# Point mutations in a minibinder against an actinomycete nitroreductase family protein

The site on this target, a nitroreductase family protein from Actinomycetes, mixes nonpolar leucine, valine and proline side chains with acidic and basic ones. A binder must cover the nonpolar surface while leaving nearby charges paired or exposed to water.

Target sequence: MDHPTDASRPHAPAAQARAVALEAAVDRAVRAPSVHNTQPWTFVLGPDRVEVRADRTRQLTVIDPLGRELVQSVGAALFNLRVALAARGWAVAVNRFPRPDDPDLLAVVRAVAGAPDVSLAGYDQTIPRRRTNRRPLTGDPVPDELLRELAALAAAEGTVLVPVLRQDHRHLVARLTQQADELQNADRAYRAEIRHWTTRPAEEGDGVPASAVPRMEGRFPVDMPQRDFDTRGEGRLPEDPGDSAERTLALLATRTDSPLDWLRCGEALQHVLLELTRRGWVASPVTQAIEVPLTRTQLRAALTWDAHPQVLLRIGHADDLAAAPRRSRADVVRNSTRLPEPRRTRAVPTPTSWPPGRRDPRPAPRPVSDGRGGTTWL

Starting 65-residue binder: MYLLFPVDDTLDENGEFSDDSKKVFQEIYDFLKDIYERYAGNGSLTPDEIRDIREYLIFLKRFIQ

In silico complex, binder last:
Amino acid sequence: MDHPTDASRPHAPAAQARAVALEAAVDRAVRAPSVHNTQPWTFVLGPDRVEVRADRTRQLTVIDPLGRELVQSVGAALFNLRVALAARGWAVAVNRFPRPDDPDLLAVVRAVAGAPDVSLAGYDQTIPRRRTNRRPLTGDPVPDELLRELAALAAAEGTVLVPVLRQDHRHLVARLTQQADELQNADRAYRAEIRHWTTRPAEEGDGVPASAVPRMEGRFPVDMPQRDFDTRGEGRLPEDPGDSAERTLALLATRTDSPLDWLRCGEALQHVLLELTRRGWVASPVTQAIEVPLTRTQLRAALTWDAHPQVLLRIGHADDLAAAPRRSRADVVRNSTRLPEPRRTRAVPTPTSWPPGRRDPRPAPRPVSDGRGGTTWL
Amino acid sequence: MYLLFPVDDTLDENGEFSDDSKKVFQEIYDFLKDIYERYAGNGSLTPDEIRDIREYLIFLKRFIQ
Repeated sequence: MDHPTDASRPHAPAAQARAVALEAAVDRAVRAPSVHNTQPWTFVLGPDRVEVRADRTRQLTVIDPLGRELVQSVGAALFNLRVALAARGWAVAVNRFPRPDDPDLLAVVRAVAGAPDVSLAGYDQTIPRRRTNRRPLTGDPVPDELLRELAALAAAEGTVLVPVLRQDHRHLVARLTQQADELQNADRAYRAEIRHWTTRPAEEGDGVPASAVPRMEGRFPVDMPQRDFDTRGEGRLPEDPGDSAERTLALLATRTDSPLDWLRCGEALQHVLLELTRRGWVASPVTQAIEVPLTRTQLRAALTWDAHPQVLLRIGHADDLAAAPRRSRADVVRNSTRLPEPRRTRAVPTPTSWPPGRRDPRPAPRPVSDGRGGTTWL
Repeated sequence: MYLLFPVDDTLDENGEFSDDSKKVFQEIYDFLKDIYERYAGNGSLTPDEIRDIREYLIFLKRFIQ
């Protein structure tokens, strides 16, 4: 008979089952979307936890100089971890930004005993089916009841889903996206960064084909019906079969714009994408107007008041979609040799910034007077 | 913080930034840099405002060379 004095130790079968679940959860995590398929994550497996880390060597330093999209991408992988552990019968504890002195540690995910989240568990088989749409969208607008459900899913992840319904707002989004595209393409550094991630060797398992990178594939027609055609007495406007103005647009936004908001928005994004996928919908991110500060400011003022735009989605239907490549497990997963650590019980302050990794240039004095050096002089 | 920037005529006929656009970018950059240097460290700006200004400065710097 078992001795009562062993109750403080996990039995070997339970510890092994947890380790197996964490291994399988990382295999789901790597299927998450990322900006330009950069896969900017590293996972460190411990006996009872996974460390979810940003990989700054994969940051799009021109497009995403603050790392907002990088952190959102990692948030999507974090959500997949939560799904996969729930599907394998575990409750999940997540400490986000748990170490202020290690800003690249975005989360620690622990598999704990308790009731699994059954609703999250239901997405596990959807993760392998999720695709990023690279083709023109077709089909009807998303029904209002589905939009309300998606908004509730985003809200559970601390993110507001804002449908873009008014025609003047839809025209504004189209114009700002076109302006952002023009500004980005005028920047040689931007073009070089895009070329780097669209010409990756196939064996790297990252990036996208150049034909798949939207150069305004989602650009919105700003075709205003001319009033003169009403003089023909028809009362119908011509249908534009490629008119993306009829597709559902939804904006993910957050009340503040902290690194935690970015991470949680990435979790919300993946939650929304998995629900859409489960229901036979696909989404195309429309991010250029959010990536350019000048157009992001105008989106914020017009669409969200004081909320901060994070991700814009076009939602519809598309034909059969190919899977994106993925990096090998050896490139993104490491095993911890550290002993299990006690759970932290004291709250960690929410970060107000995401500093550069190990190279955190302080605001420089005037150049002629500053010998502090380092890499801040690009 | 909210800055309106005229985007019309930003590019020349070759798709490059015009000299006039670069001059406007420089003026906005100098203004925002001055705001940042005066106010980022003394609690006059919220963390979100500081981040917005930093993002603007990084973006604009690519165009004023």

Every binding outcome here, like every structure, comes from computation and not from measurement.

The starting binder engages mainly through helix 2. Its Y56 and F59 rest against target P293 and L294, and its E55 forms salt bridges with target R68 and R296. All mutations are in the binder, and each is made in the current lead, initially the starting design.

## R54->I

In terms of predicted binding, R54->I is a large improvement over the starting design. In helix 2, R54 has no stable partner on the target, and I54 only grazes target L66. The binder repositions, bringing its F59 against target L183, while its R51 loses a hydrogen bond to target T352 and its D52 loses a salt bridge to target R300. So light a contact at I54 suggests that removing arginine may matter more than adding isoleucine. This mutant becomes the current lead.

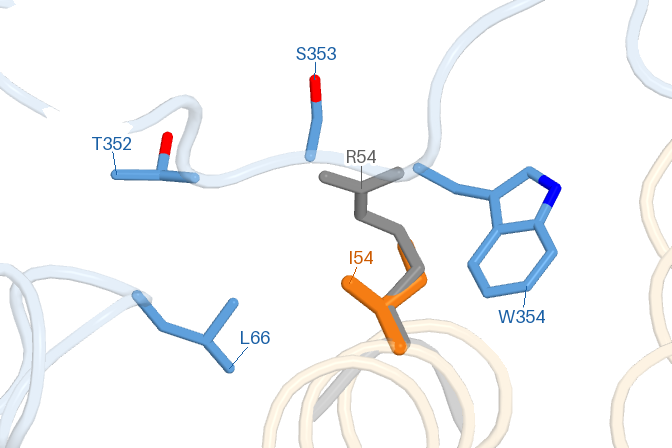
R54->I with the old binder superposed on the new pose, showing the old side chain in gray, the new one in orange, and target L66, T352, S353 and W354 in blue. The close-ups each come from a single predicted structure, whose polar contacts are dashed; the text counts only contacts that most of the models share.

## I58->Q

For I58->Q, computed binding to the target shows a large regression from the current lead. I58, in helix 2, lies against target P65, whereas the glutamine mutant cannot be placed reliably on the target. A polar amide is plausibly a poor cover for the nonpolar proline ring. I58 is retained.

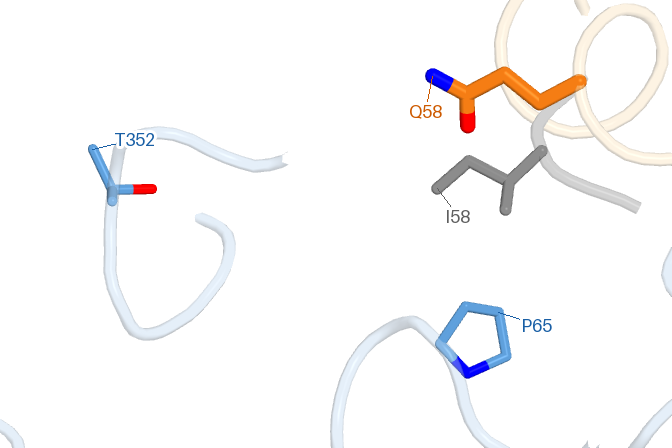
I58->Q, shown with target P65 and T352.

## R38->K

Once R38->K is made, the modelled interaction stays about as it is in the current lead. Although the pose shifts, neither side chain at this helix 1 position holds a contact with the target, and the positive charge is conserved. The mutation is not kept.

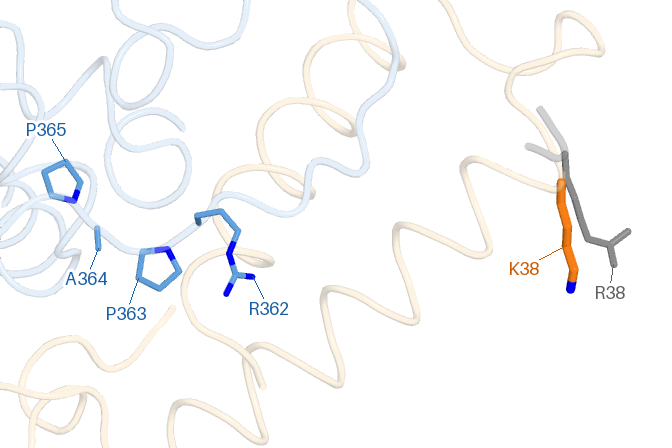
R38->K, shown with target R362, P363, A364 and P365.

## F17->L

F17->L is predicted to improve binding. The loop residue F17 sits against target A186, while L17 brushes both L183 and A186 of the target in an adjusted pose. The smaller, still nonpolar side chain may fit more easily beside this target helix, though such light contacts do not establish the cause. This mutant becomes the current lead.

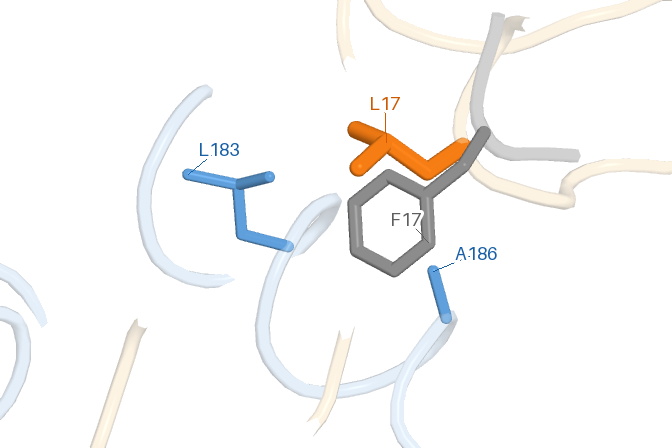
F17->L, shown with target L183 and A186.

## D52->E

In the D52->E mutant, the computed interaction is essentially preserved. In the current lead, D52 of helix 2 makes no persistent target contact. The longer glutamate just reaches target T297 and R300, and binder R51 settles against target S258 as the pose moves. These additions appear too marginal to matter, and D52 stays.

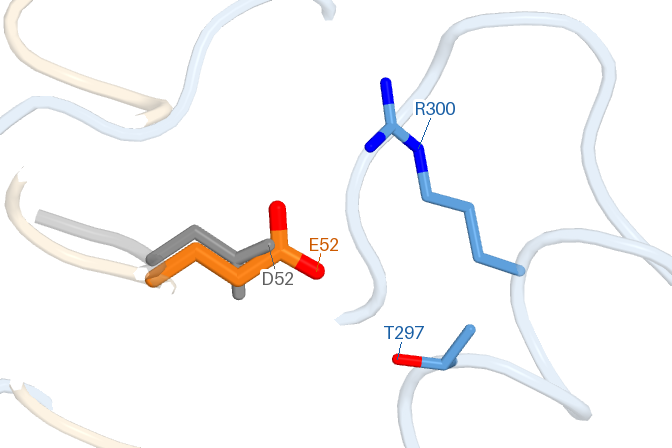
D52->E, shown with target T297 and R300.

## R62->H

With R62->H, the binder is expected to hold the target less tightly. R62, in helix 2, lies against target V62 and D187, donating a hydrogen bond to the V62 backbone and forming a salt bridge with D187. Histidine still touches both in a shifted pose, but loses the backbone bond and offers D187 only a hydrogen bond. Being shorter and mostly uncharged, it probably cannot fill both roles of arginine. R62 is retained.

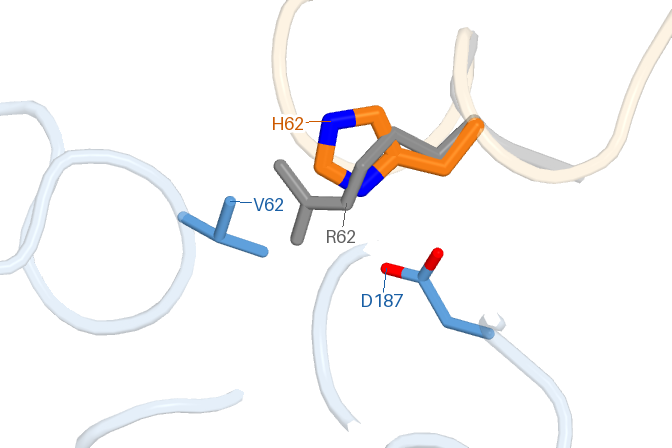
R62->H with target V62 and D187, the old binder superposed on the new pose.

## L17->A

In terms of predicted binding, L17->A is a step backward from the current lead. The light contacts of leucine with target L183 and A186 disappear, and although binder F63 gains contact with L183 in the new pose, this does not compensate. A methyl group seems too short to reach the target helix from this loop. L17 stays.

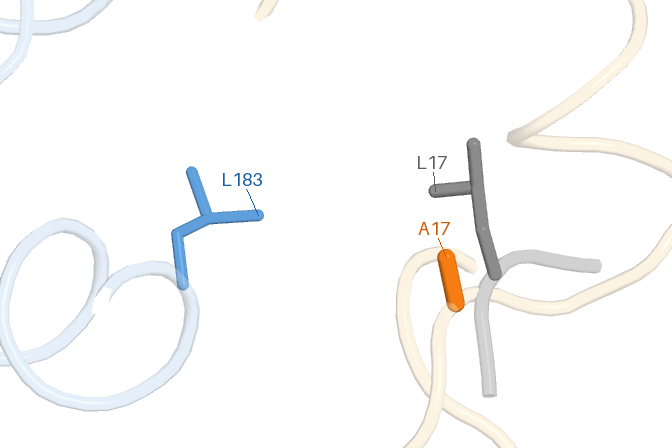
L17->A, shown with target L183.

## Y2->H

For Y2->H, computed binding shows no appreciable change from the current lead. The loop residue Y2 touches target T297 and A301 in the starting design, but has no lasting contact in the current lead, and neither does histidine. The pose shifts so that binder T10 meets target L183 and binder R51 meets target S258, while binder D52 approaches the like charge of target D257. These effects may offset one another, and the mutation is not kept.

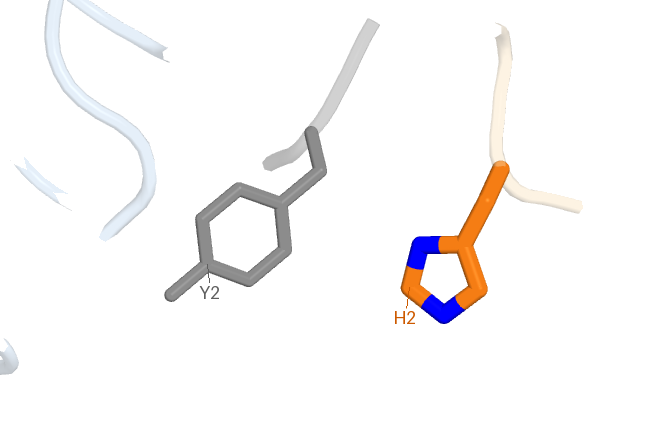
Y2->H with the old binder superposed on the new pose and no target residue near enough to draw.

## L17->Y

Once L17->Y is made, the modelled interaction is severely undermined. Tyrosine engages target L183 and A186 more fully than leucine does and hydrogen bonds to the L183 backbone. The binder moves, however: its I54 gains contact with target P356, but its R62 no longer packs against target D187, and its F63 leaves A186. The bulky phenol may win local contacts at the expense of seating the end of helix 2. L17 is retained.

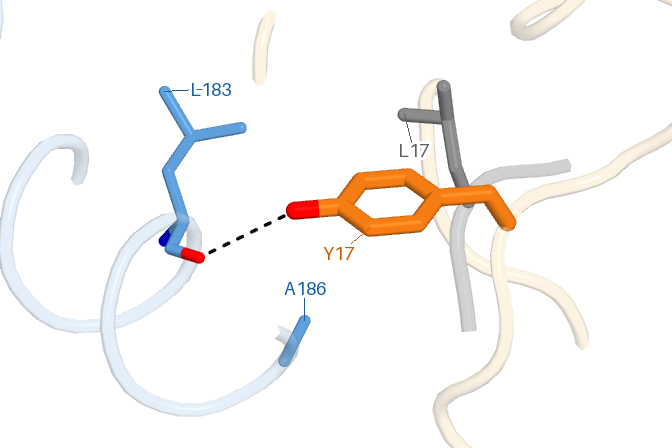
L17->Y, shown with target L183 and A186.

## D9->F

D9->F is predicted to improve binding. The loop aspartate has no stable target contact, whereas phenylalanine lies across target Q179, E182 and L183. In the altered pose, binder L4 meets target T297 and binder V7 meets target L294 and Q298, while binder F5 and F59 leave L294 and binder L11 leaves E182. The ring probably helps by covering L183 and the methylene groups of its polar neighbors, and removing a negative charge near E182 may contribute. This mutant becomes the current lead.

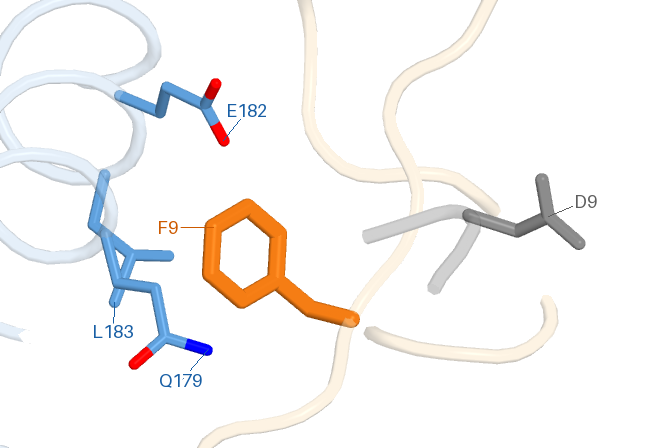
D9->F with target Q179, E182 and L183, the old binder superposed on the new pose.

## F31->G

In the F31->G mutant, the computed interaction is about the same as in the current lead. F31, in helix 1, rests on target W377, which glycine scarcely reaches. As the pose shifts, the backbone of binder V7 gains a hydrogen bond to target Q179, and binder E16 loses its salt bridge with target R191. The aromatic contact appears dispensable, or its loss is offset. F31 stays.

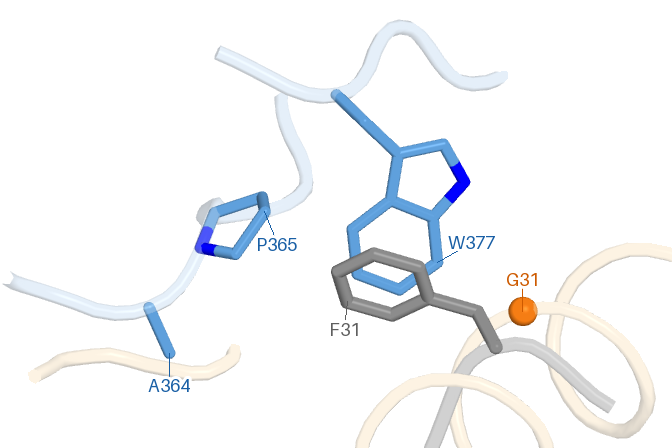
F31->G, shown with target A364, P365 and W377.

## E37->N

With E37->N, the binder is expected to hold the target much as before. Neither residue at this helix 1 position engages the target steadily, which probably explains the tolerance. The shifted pose adds a hydrogen bond between the binder V7 backbone and target Q179 without evident benefit. The mutation is not kept.

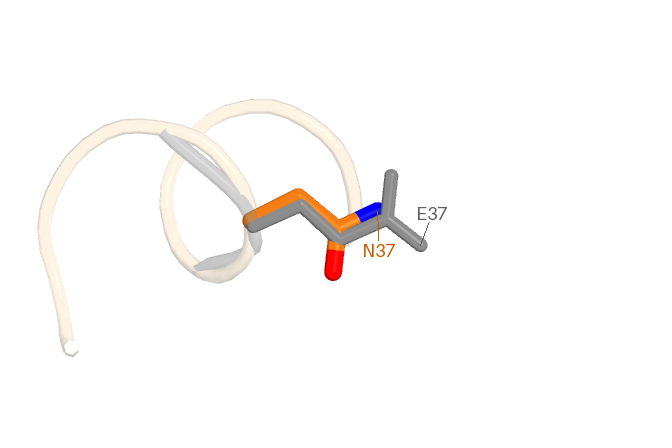
E37->N with the old binder superposed on the new pose and no target residue near enough to draw.

## I54->E

In terms of predicted binding, I54->E is neither a gain nor a loss relative to the current lead. Glutamate gives up the faint contact with target L66, and binder P6 meets target G373 in the new pose. Tolerance of an acid here suggests that R54->I helps chiefly by removing the charge or length of arginine, although the two mutations are made in different backgrounds. I54 is retained.

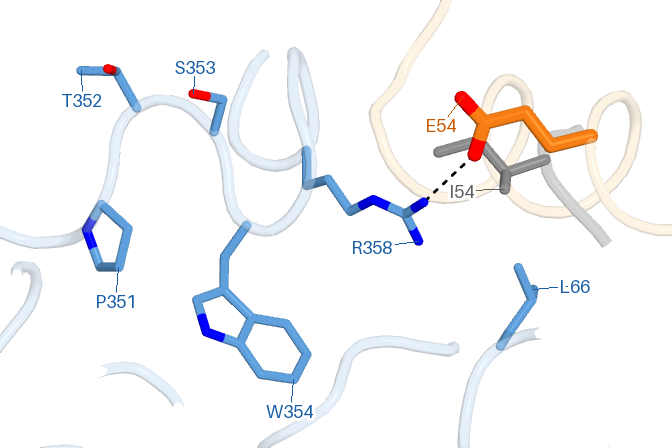
I54->E with target L66, P351, T352, S353, W354 and R358, the old binder superposed on the new pose.

## The final design and what the target favors

The best design overall carries R54->I, F17->L and D9->F. It has a confidently modelled interface and is predicted to bind far better than the start.

Final sequence: MYLLFPVDFTLDENGELSDDSKKVFQEIYDFLKDIYERYAGNGSLTPDEIRDIIEYLIFLKRFIQ

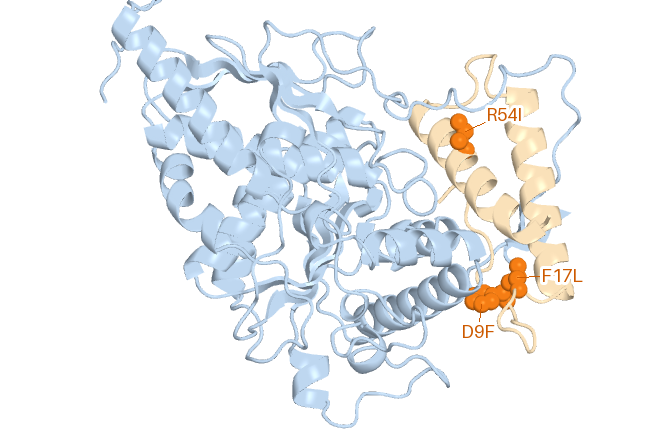
The whole final complex, with the target in pale blue, the binder in pale orange and side chains that differ from the start as orange spheres.

In the model, binder helix 2 carries much of the interface. Its D48 and R51 hydrogen bond to the backbone of target D257, its E55 pairs with target R68, and its Y56 hydrogen bonds to target P293 and T297. Its F59 and F63 together cover target L183, A186, V292 and P293. These binder positions are not varied, so their roles rest on the structure alone.

Among the mutated positions, the predictions favor a nonpolar residue at 58 against target P65, and arginine at 62 to link target V62 and D187. Around target L183, they favor phenylalanine at binder position 9 and a medium-sized aliphatic side chain at 17. Binder positions 2, 31, 37, 38 and 52 tolerate the substitutions tried, and 54 accepts either isoleucine or glutamate. The predictions argue against arginine at 54, glutamine at 58, histidine at 62, and a very small or aromatic residue at 17, especially tyrosine.